User: The target is a DUF2218 domain-containing protein from Hyphomicrobiales, possibly just one domain of it, and the binder is a nanobody. Both are numbered sequentially, without an antibody numbering scheme.

Target: MAIQSRTLIQTDHASKYLQQLAKHWSHKLADLTFDETTAHIPFRQGVILDMFANKDALEVQFITTDEDDALKMEGVFDRHLERFAFRETLHIDWHRKTLA

Starting nanobody: QVQLQESGGGLVQAGGSLRLSCAASGRTSSIKTMGWFRQAPGKEREFVATINLRTGFTYYTDSVKGRFTISRDNAKNTVYLQMNSLKPDDTAVYYCAASTGRLALIVDEEGYDYWGQGTQVTVSS

In silico complex, binder last:
């Protein structure tokens, strides 16, 4: 059963991080699309990252295939974002929901 | 200030097909995503399929993948759900929904701001 993971990350640099993340993964992913505020990143069948950046927060959603995959992808996201956000400490708190 | 009107429901035998339509009217320029949900008797309403109106990206719940296709006609402000290889388990009221949300993919009911009245689909064995 598919899992939805969501977090809202408070930062004044949401667009910068969104673009850095999307550009990093664009080297391997043909169907990835992004602009300054929105990113749609299909990693593989059933594993999709979507982001929206506003001026004071980054909205993040994963769709994954099961709870183990959700944990793995949340960790992948956290580590990559923390690398780009080396000048500040970000508070990342994931909330999961099983999709029917 | 968006109204959604579904059509195309009915009674069909298992293995048959139906095509649902959902026409949007009113202040439709703010709508970024449209989708379909369904509710069987005694069950919670569940996500079926969604389409991003700008990009055409589609996403389906697992139980309908390969059988259902969501599509759009932006000139008519209309989305369609082509339902093939129908099963008795597909029997439900089907609701069209529309979202102003800014994520490209919206799968939860709470992300949809406007709802149609629903159309009954009944699949007999």
């Amino acid at each position: 059963m598919a899992i939805q993971s969501r977090t809202l990350i408070q930062t004044d640099h949401a667009s910068k991080y969104l673009q850095q993340l999307a550009k990093h993964w664009s080297h391997k992913l043909a169907d990835l699309t992004f602009d300054e505020t929105t990113a749609h990143i299909p990693f593989r069948q059933g594993v999709i990252l979507d982001m929206f950046a506003n001026k004071d927060a980054l909205e993040v959603q994963f769709i994954t295939t099961d709870e183990d995959d959700a944990l793995k992808m949340e960790g992948v996201f956290d580590r990559h974002l923390e690398r780009f956000a080396f000048r500040e400490t970000l508070h990342i708190d994931w909330h999961r929901k099983t999709l029917a | 200030q968006v109204q959604l009107q579904e059509s195309g429901g009915g009674l069909v035998q298992a293995g048959g097909s139906l095509r649902l339509s959902c026409a949007a009217s009113g202040r439709t320029s703010s709508i970024k995503t449209m989708g379909w949900f369904r509710q069987a008797p005694g069950k919670e309403r569940e996500f079926v399929a969604t389409i991003n109106l700008r990009t055409g990206f589609t996403y389906y719940t697992d139980s309908v993948k390969g059988r259902f296709t969501i599509s759009r006609d932006n000139a008519k402000n209309t989305v369609y759900l082509q339902m093939n290889s129908l099963k008795p388990d597909d029997t439900a009221v089907y609701y069209c929904a529309a979202s102003t949300g800014r994520l490209a993919l919206i799968v939860d009911e709470e992300g949809y701001d406007y709802w149609g009245q629903g159309t009954q689909v009944t699949v007999s064995s």

Where is the site?

Model: It lies mostly on the target's strands, where nonpolar Ile48, Phe52 and Ile63 sit among polar residues such as Gln4, Arg6, His40, Asp50 and Gln61. The nanobody meets it mainly through CDR3, with help from CDR2. All structures and outcomes here are a model's predictions, not measurements. Each step edits the template, the best nanobody so far.

User: The first step is Leu103→Trp with Leu105→Arg, in CDR3. Leu103 rests on the target's Asp50, Met51, Phe52, Glu59 and Gln61, while Leu105 touches Ile48 and hydrogen-bonds through its backbone to Gln61. Does this strengthen or weaken the complex?

Model: It is predicted to weaken it greatly, leaving no reliable pose. Tryptophan may be too bulky, or arginine ill-suited to nonpolar Ile48.

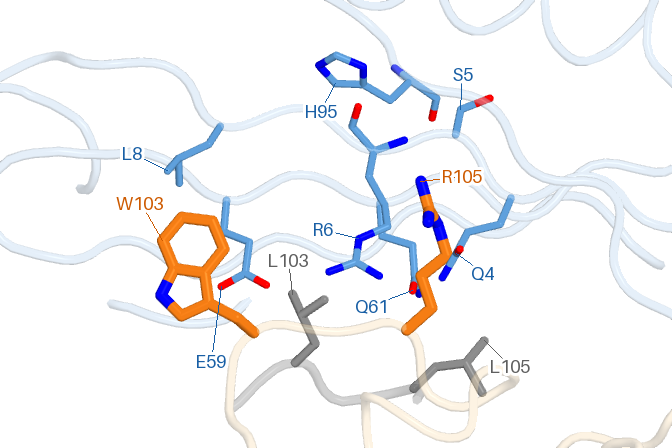
Leu103→Trp and Leu105→Arg on the earlier pose near the target's Glu59 and Gln61, with old side chains gray, new ones orange and target residues blue. In every panel, a dashed line is a polar contact in that particular model; the text follows the consensus of the predictions, so the two can differ.

User: Arg102 in CDR3 lies against the target's Phe52. Does Arg102→Met undermine the template?

Model: Yes, severely, in the prediction. Methionine still touches Phe52, but the binder's Tyr59 leaves target Ile63 and its Asp108 loses a hydrogen bond to target Gln4. Arginine's flat, charged tip may suit the aromatic ring and help position the loop.

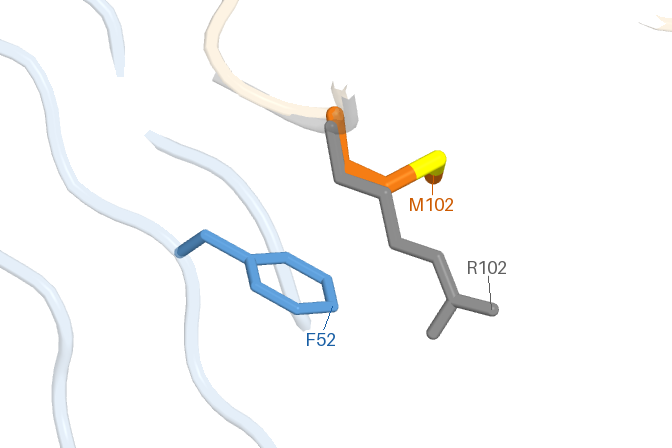
Arg102→Met beside the target's Phe52.

User: In CDR3, Ala104 touches the target's His40, and Asp108 bonds with its Gln4 and Arg6. How do Ala104→Val and Asp108→Glu affect the bound state?

Model: The model has it strongly destabilised and cannot place the nanobody with confidence. Valine's branching or glutamate's extra length could be responsible.

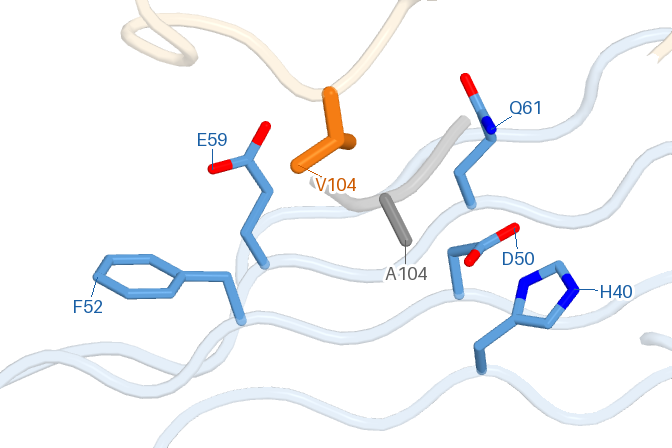
Ala104→Val on the earlier pose, near the target's His40 and Asp50.

User: Thr55 in CDR2 has no steady contact. Would Thr55→Ile disrupt binding?

Model: No, predicted binding improves, and this becomes the template. Isoleucine reaches the target's His40, probably giving the ring more nonpolar surface to rest on.

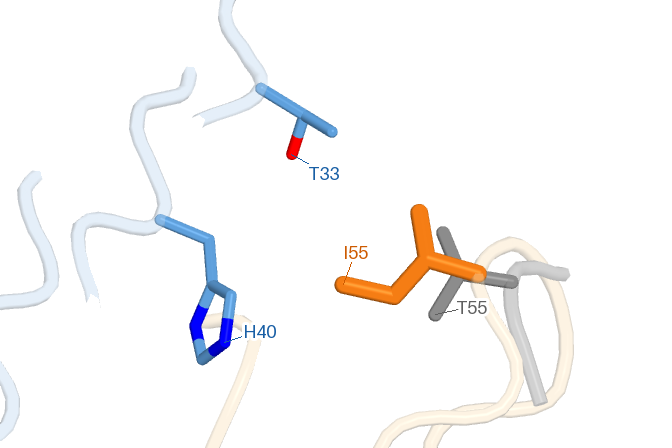
Thr55→Ile with the target's Thr33 and His40.

User: Phe57 in CDR2 touches the target's His40 and Ile48. Asp108 now has salt bridges to target Arg6 and Lys97, plus its bond to Gln4. With Phe57→Ile and Asp108→Asn, is binding tighter or looser?

Model: Neither; it is predicted to be about the same, so the template stays. Ile57 keeps only His40, Asn108 keeps only Gln4, and the binder's Ile55 leaves His40. New contacts from the binder's Leu105 to His40 and Val107 to Ile63 may compensate.

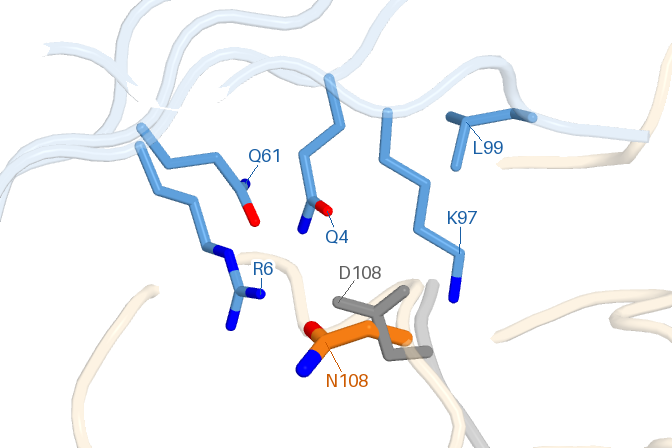
Asp108→Asn among the target's Gln4, Arg6 and Lys97.

User: In CDR3, Gly101 has no stable partner and Ala104 touches the target's His40. Do Gly101→Ser and Ala104→Pro strengthen or weaken the complex?

Model: They strengthen the modelled complex, and both enter the template. Pro104 meets the target's Asp50 as well as His40, while Ser101 makes no lasting contact. Either edit could stiffen the loop in its bound shape, so the credit is unresolved.

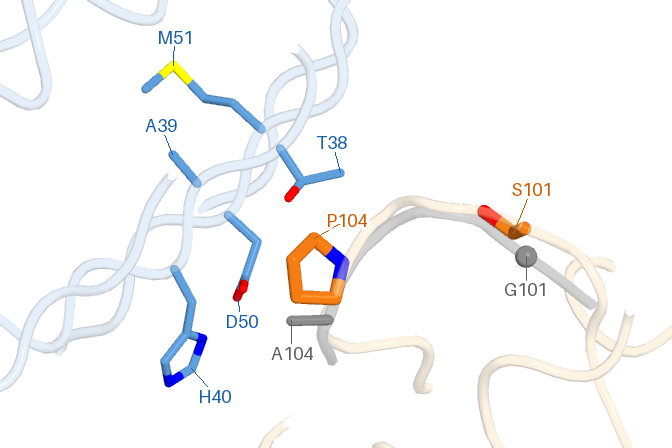
Gly101→Ser and Ala104→Pro near the target's His40 and Asp50.

User: Ile31 in CDR1 has no steady contact, and Pro104 sits on the target's His40 and Asp50. Do Ile31→Thr and Pro104→Ser undermine the template?

Model: Yes, predicted binding falls sharply and no dependable pose emerges. Losing proline's rigidity is a plausible cause, though Ile31 might support the loops indirectly.

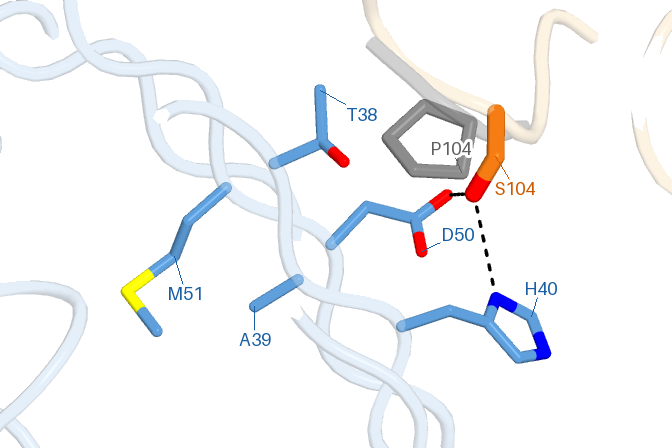
Pro104→Ser near the target's His40 and Asp50.

User: Leu105 touches the target's Ile48, and its backbone bonds to Gln61. What does Leu105→Ile do to the bound state?

Model: The prediction is a large destabilisation. Isoleucine keeps the backbone bond but leans on the target's Asp50 instead of Ile48. The two side chains are equally large and similarly greasy, so shape probably matters: isoleucine branches closer to the backbone.

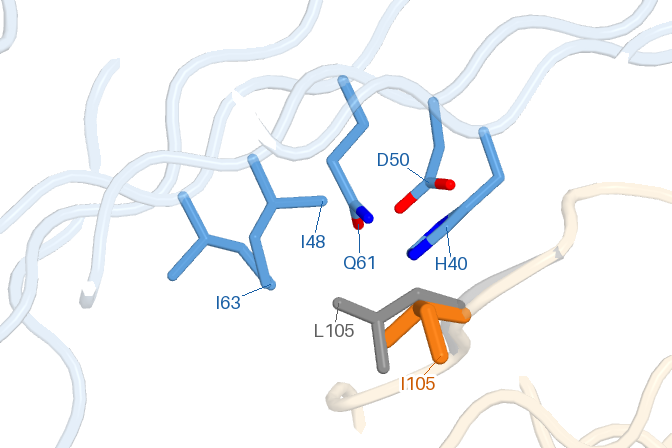
Leu105→Ile with the target's Ile48, Asp50 and Gln61.

User: Ile55 rests on the target's His40, and Asp113 in CDR3 has no regular partner. Would Ile55→Arg with Asp113→Asn disrupt binding?

Model: No, the pair is expected to enhance it and joins the template. Arg55 only grazes the target's Thr33, and Asn113 holds no steady contact. Elsewhere, the binder's Leu105 gains His40 and a backbone bond to Asp50, and its Val107 gains Ile63, while its Leu103 loses Gln61 and its Asp108 loses Lys97. The benefit may come from CDR3 settling differently, but neither edit is isolated.

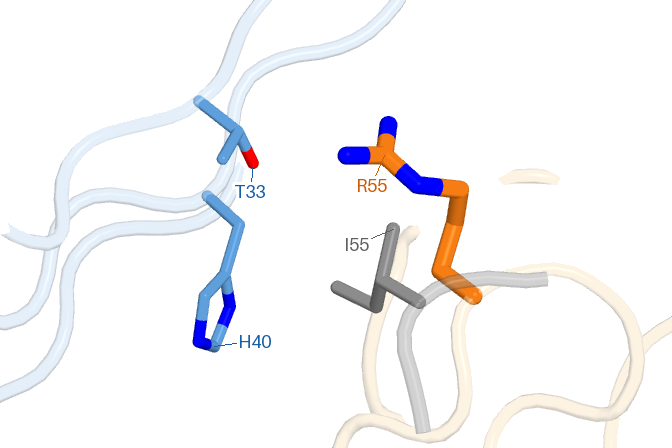
Ile55→Arg near the target's Thr33 and His40.

User: Leu103 now covers the target's Asp50, Met51, Phe52 and Glu59. Leu105 touches its His40 and Ile48, with backbone bonds to Asp50 and Gln61. Is binding tighter or looser with Leu103→Val and Leu105→Ile?

Model: Far looser, by prediction. Val103 retains only Glu59, probably being too short. Ile105 leaves His40 and Ile48 to lean on Asp50, keeping only the Gln61 bond. Leu105→Ile already does poorly alone, so valine's share is unclear.

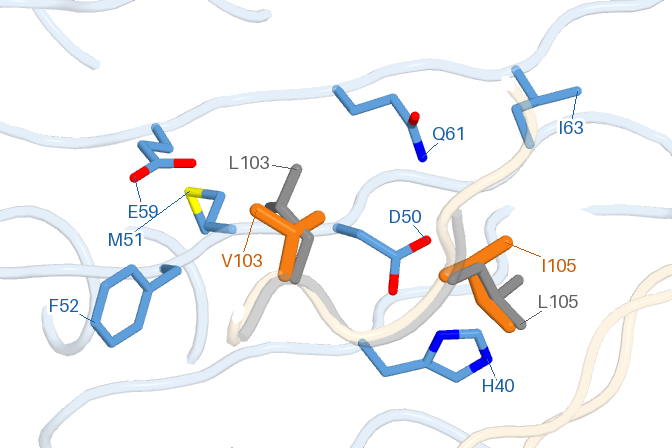
Leu103→Val and Leu105→Ile near the target's Asp50, Phe52 and Glu59.

User: Asp108 touches and hydrogen-bonds to the target's Gln4 and pairs with Arg6. Does Asp108→Leu strengthen or weaken the complex?

Model: It does neither in the model, and the template is unchanged. Leucine lies against the target's Gln4 and Lys97, so packing seems able to replace the polar bonds.

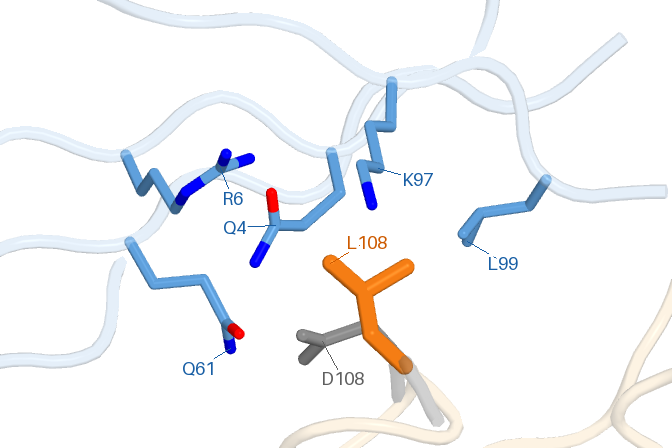
Asp108→Leu among the target's Gln4, Arg6 and Lys97.

User: Phe57 now rests on the target's His40 alone. Does Phe57→Tyr undermine the template?

Model: No, predicted binding keeps pace, though the edit is not adopted. The ring stays on His40 and tyrosine adds a hydrogen bond to target Thr33, which perhaps just replaces bonds to water.

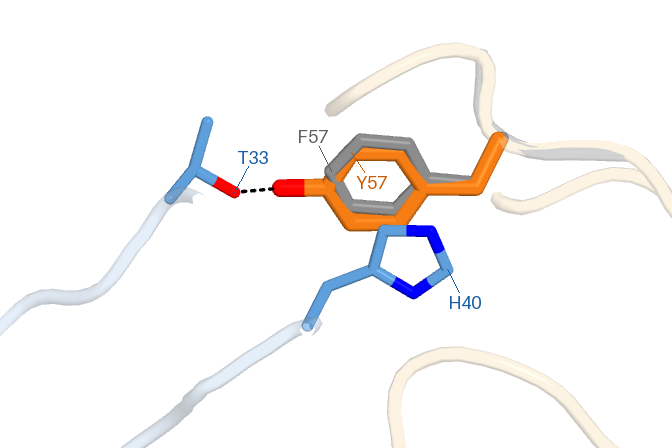
Phe57→Tyr with the target's Thr33 and His40.

User: Tyr59 in CDR2 touches the target's Ile48 and Ile63, and Val107 in CDR3 touches its Gln4, Ile63 and Leu99. How do Tyr59→Asp and Val107→Ala affect the bound state?

Model: It is predicted to be much less stable, with no trustworthy pose. Both edits probably strip cover from a nonpolar patch, and aspartate also brings a charge to it.

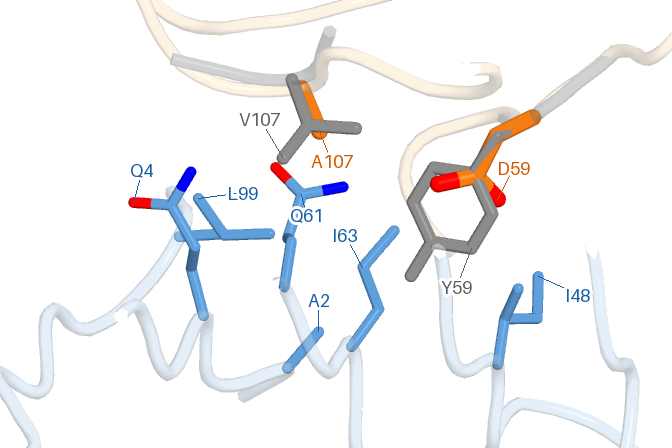
Tyr59→Asp and Val107→Ala on the earlier pose, near the target's Ile48, Ile63 and Leu99.

User: Arg54 in CDR2 just brushes the target's Asp35. Would Arg54→Lys disrupt binding?

Model: No, modelled binding looks undisturbed, and the template stays. Lysine keeps the charge but has no steady contact, suggesting that the light touch contributes little.

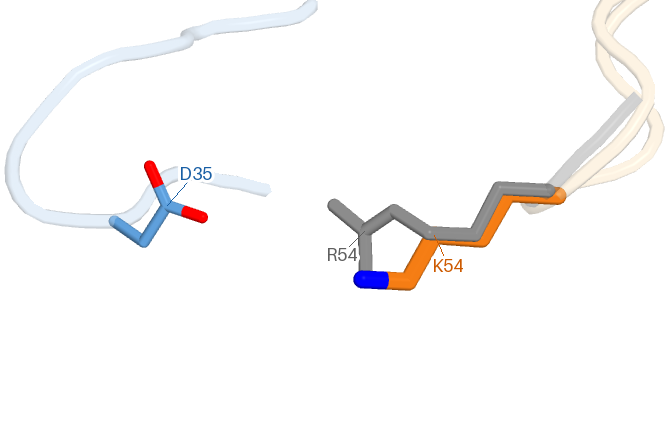
Arg54→Lys near the target's Asp35.

User: Phe57 and Pro104 both touch the target's His40, and Pro104 also meets Asp50. Is binding tighter or looser with Phe57→Ser and Pro104→His?

Model: Much looser, the model predicts. Ser57 hardly reaches His40, and although His104 keeps both of proline's partners, the binder's Leu105 loses its backbone bond to Asp50. Reduced packing and a shifted loop could both contribute.

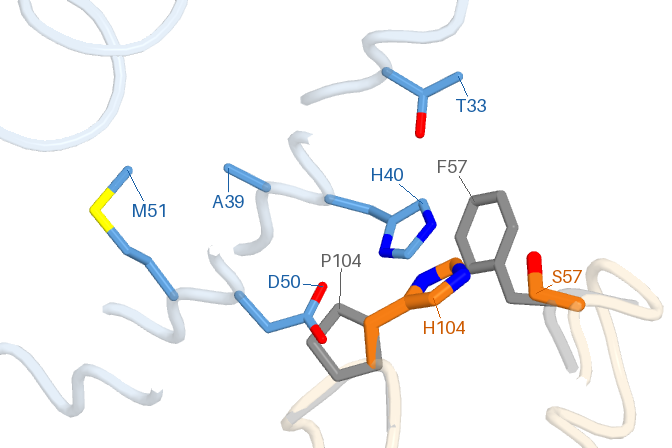
Phe57→Ser and Pro104→His near the target's His40 and Asp50.

User: Leu105 lies on the target's His40 and Ile48 and bonds through its backbone to Asp50 and Gln61. Does Leu105→Gln strengthen or weaken the complex?

Model: It weakens the predicted complex greatly, and the pose becomes uncertain. Glutamine has the same backbone, so its polar side chain is likely a poor substitute against Ile48.

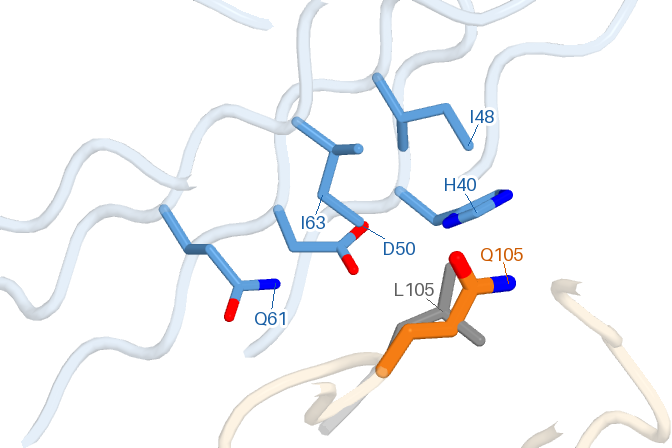
Leu105→Gln on the earlier pose, near the target's His40, Ile48 and Gln61.

User: Does Pro104→His alone undermine the template, where proline sits on the target's His40 and Asp50?

Model: Yes, the predicted loss is large. Histidine keeps both partners and adds the target's Thr38, Ala39 and a backbone bond to Asp50. The binder's Arg55 bonds to Thr33, and its Leu103 trades Phe52 for Gln61. These mostly added contacts do not explain the loss; perhaps the larger, less constrained residue distorts the loop.

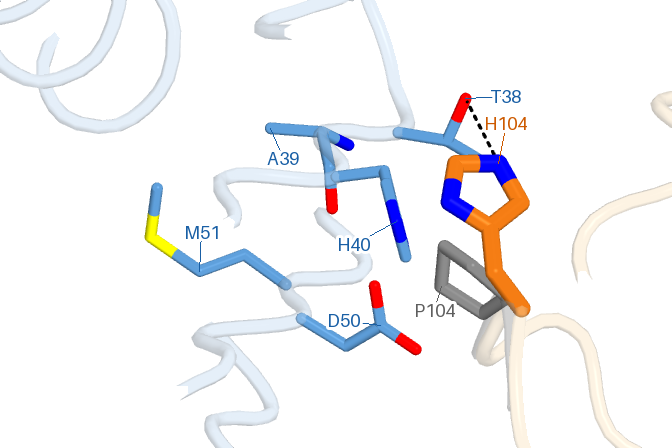
Pro104→His with the target's Thr38, Ala39, His40 and Asp50.

User: Arg55 skims the target's Thr33, and Tyr59 covers its Ile48 and Ile63. What do Arg55→Pro and Tyr59→Ser do to the bound state?

Model: They destabilise it heavily in the prediction, with no convincing pose. Serine is probably too small to cover the isoleucines, but proline could also bend CDR2 out of shape.

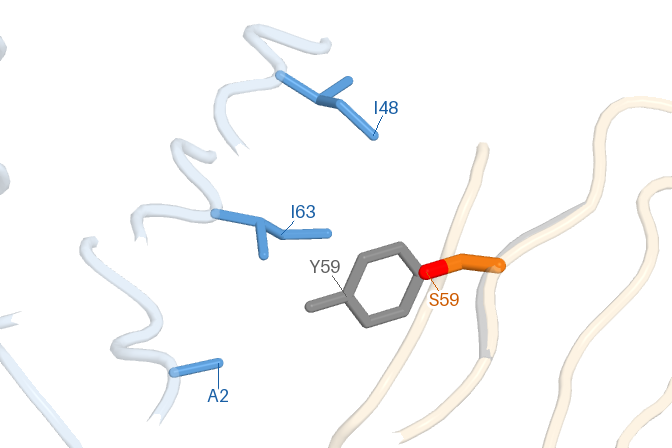
Tyr59→Ser on the earlier pose, near the target's Ile48 and Ile63.

User: Which design is best overall?

Model: The one carrying Thr55→Arg, Gly101→Ser, Ala104→Pro and Asp113→Asn. It is predicted to bind far better than the starting nanobody, with a confidently modelled interface.

Final nanobody: QVQLQESGGGLVQAGGSLRLSCAASGRTSSIKTMGWFRQAPGKEREFVATINLRRGFTYYTDSVKGRFTISRDNAKNTVYLQMNSLKPDDTAVYYCAASTSRLPLIVDEEGYNYWGQGTQVTVSS

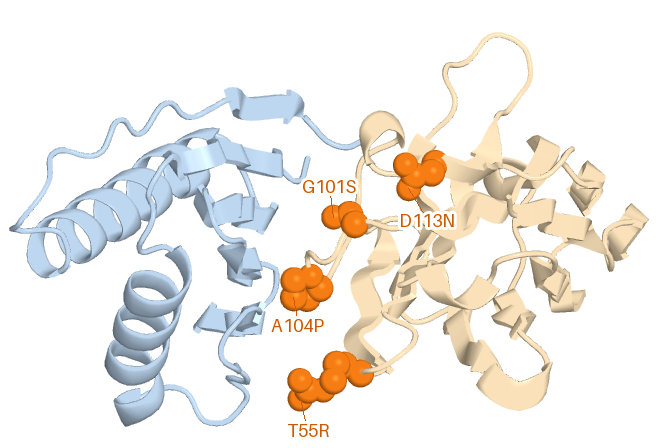
The whole final complex, with the target pale blue, the binder pale orange and side chains that differ from the start as orange spheres.

User: What does this target want from a binder?

Model: The predictions favor a closely fitted CDR3. They point to binder Arg102 against the target's Phe52, a compact residue at 104, preferably proline, against His40 and Asp50, and Leu105 on His40 and Ile48 with backbone bonds to Asp50 and Gln61. They also favor keeping the binder's Leu103 across Asp50, Met51, Phe52 and Glu59, and its Tyr59 and Val107 over the patch of Ile48, Ile63 and Leu99, although those three are only changed in paired edits.

Binder position 57 takes either phenylalanine or tyrosine against His40, 54 accepts lysine, and 108 can do without its charge. The binder's Glu110 pairs with target Lys97 but is untested.

The predictions argue against methionine at binder position 102, histidine at 104, and isoleucine or polar side chains at 105, and less directly against small polar residues at 59. On this surface, the shape of a side chain appears to matter more than how many contacts it adds.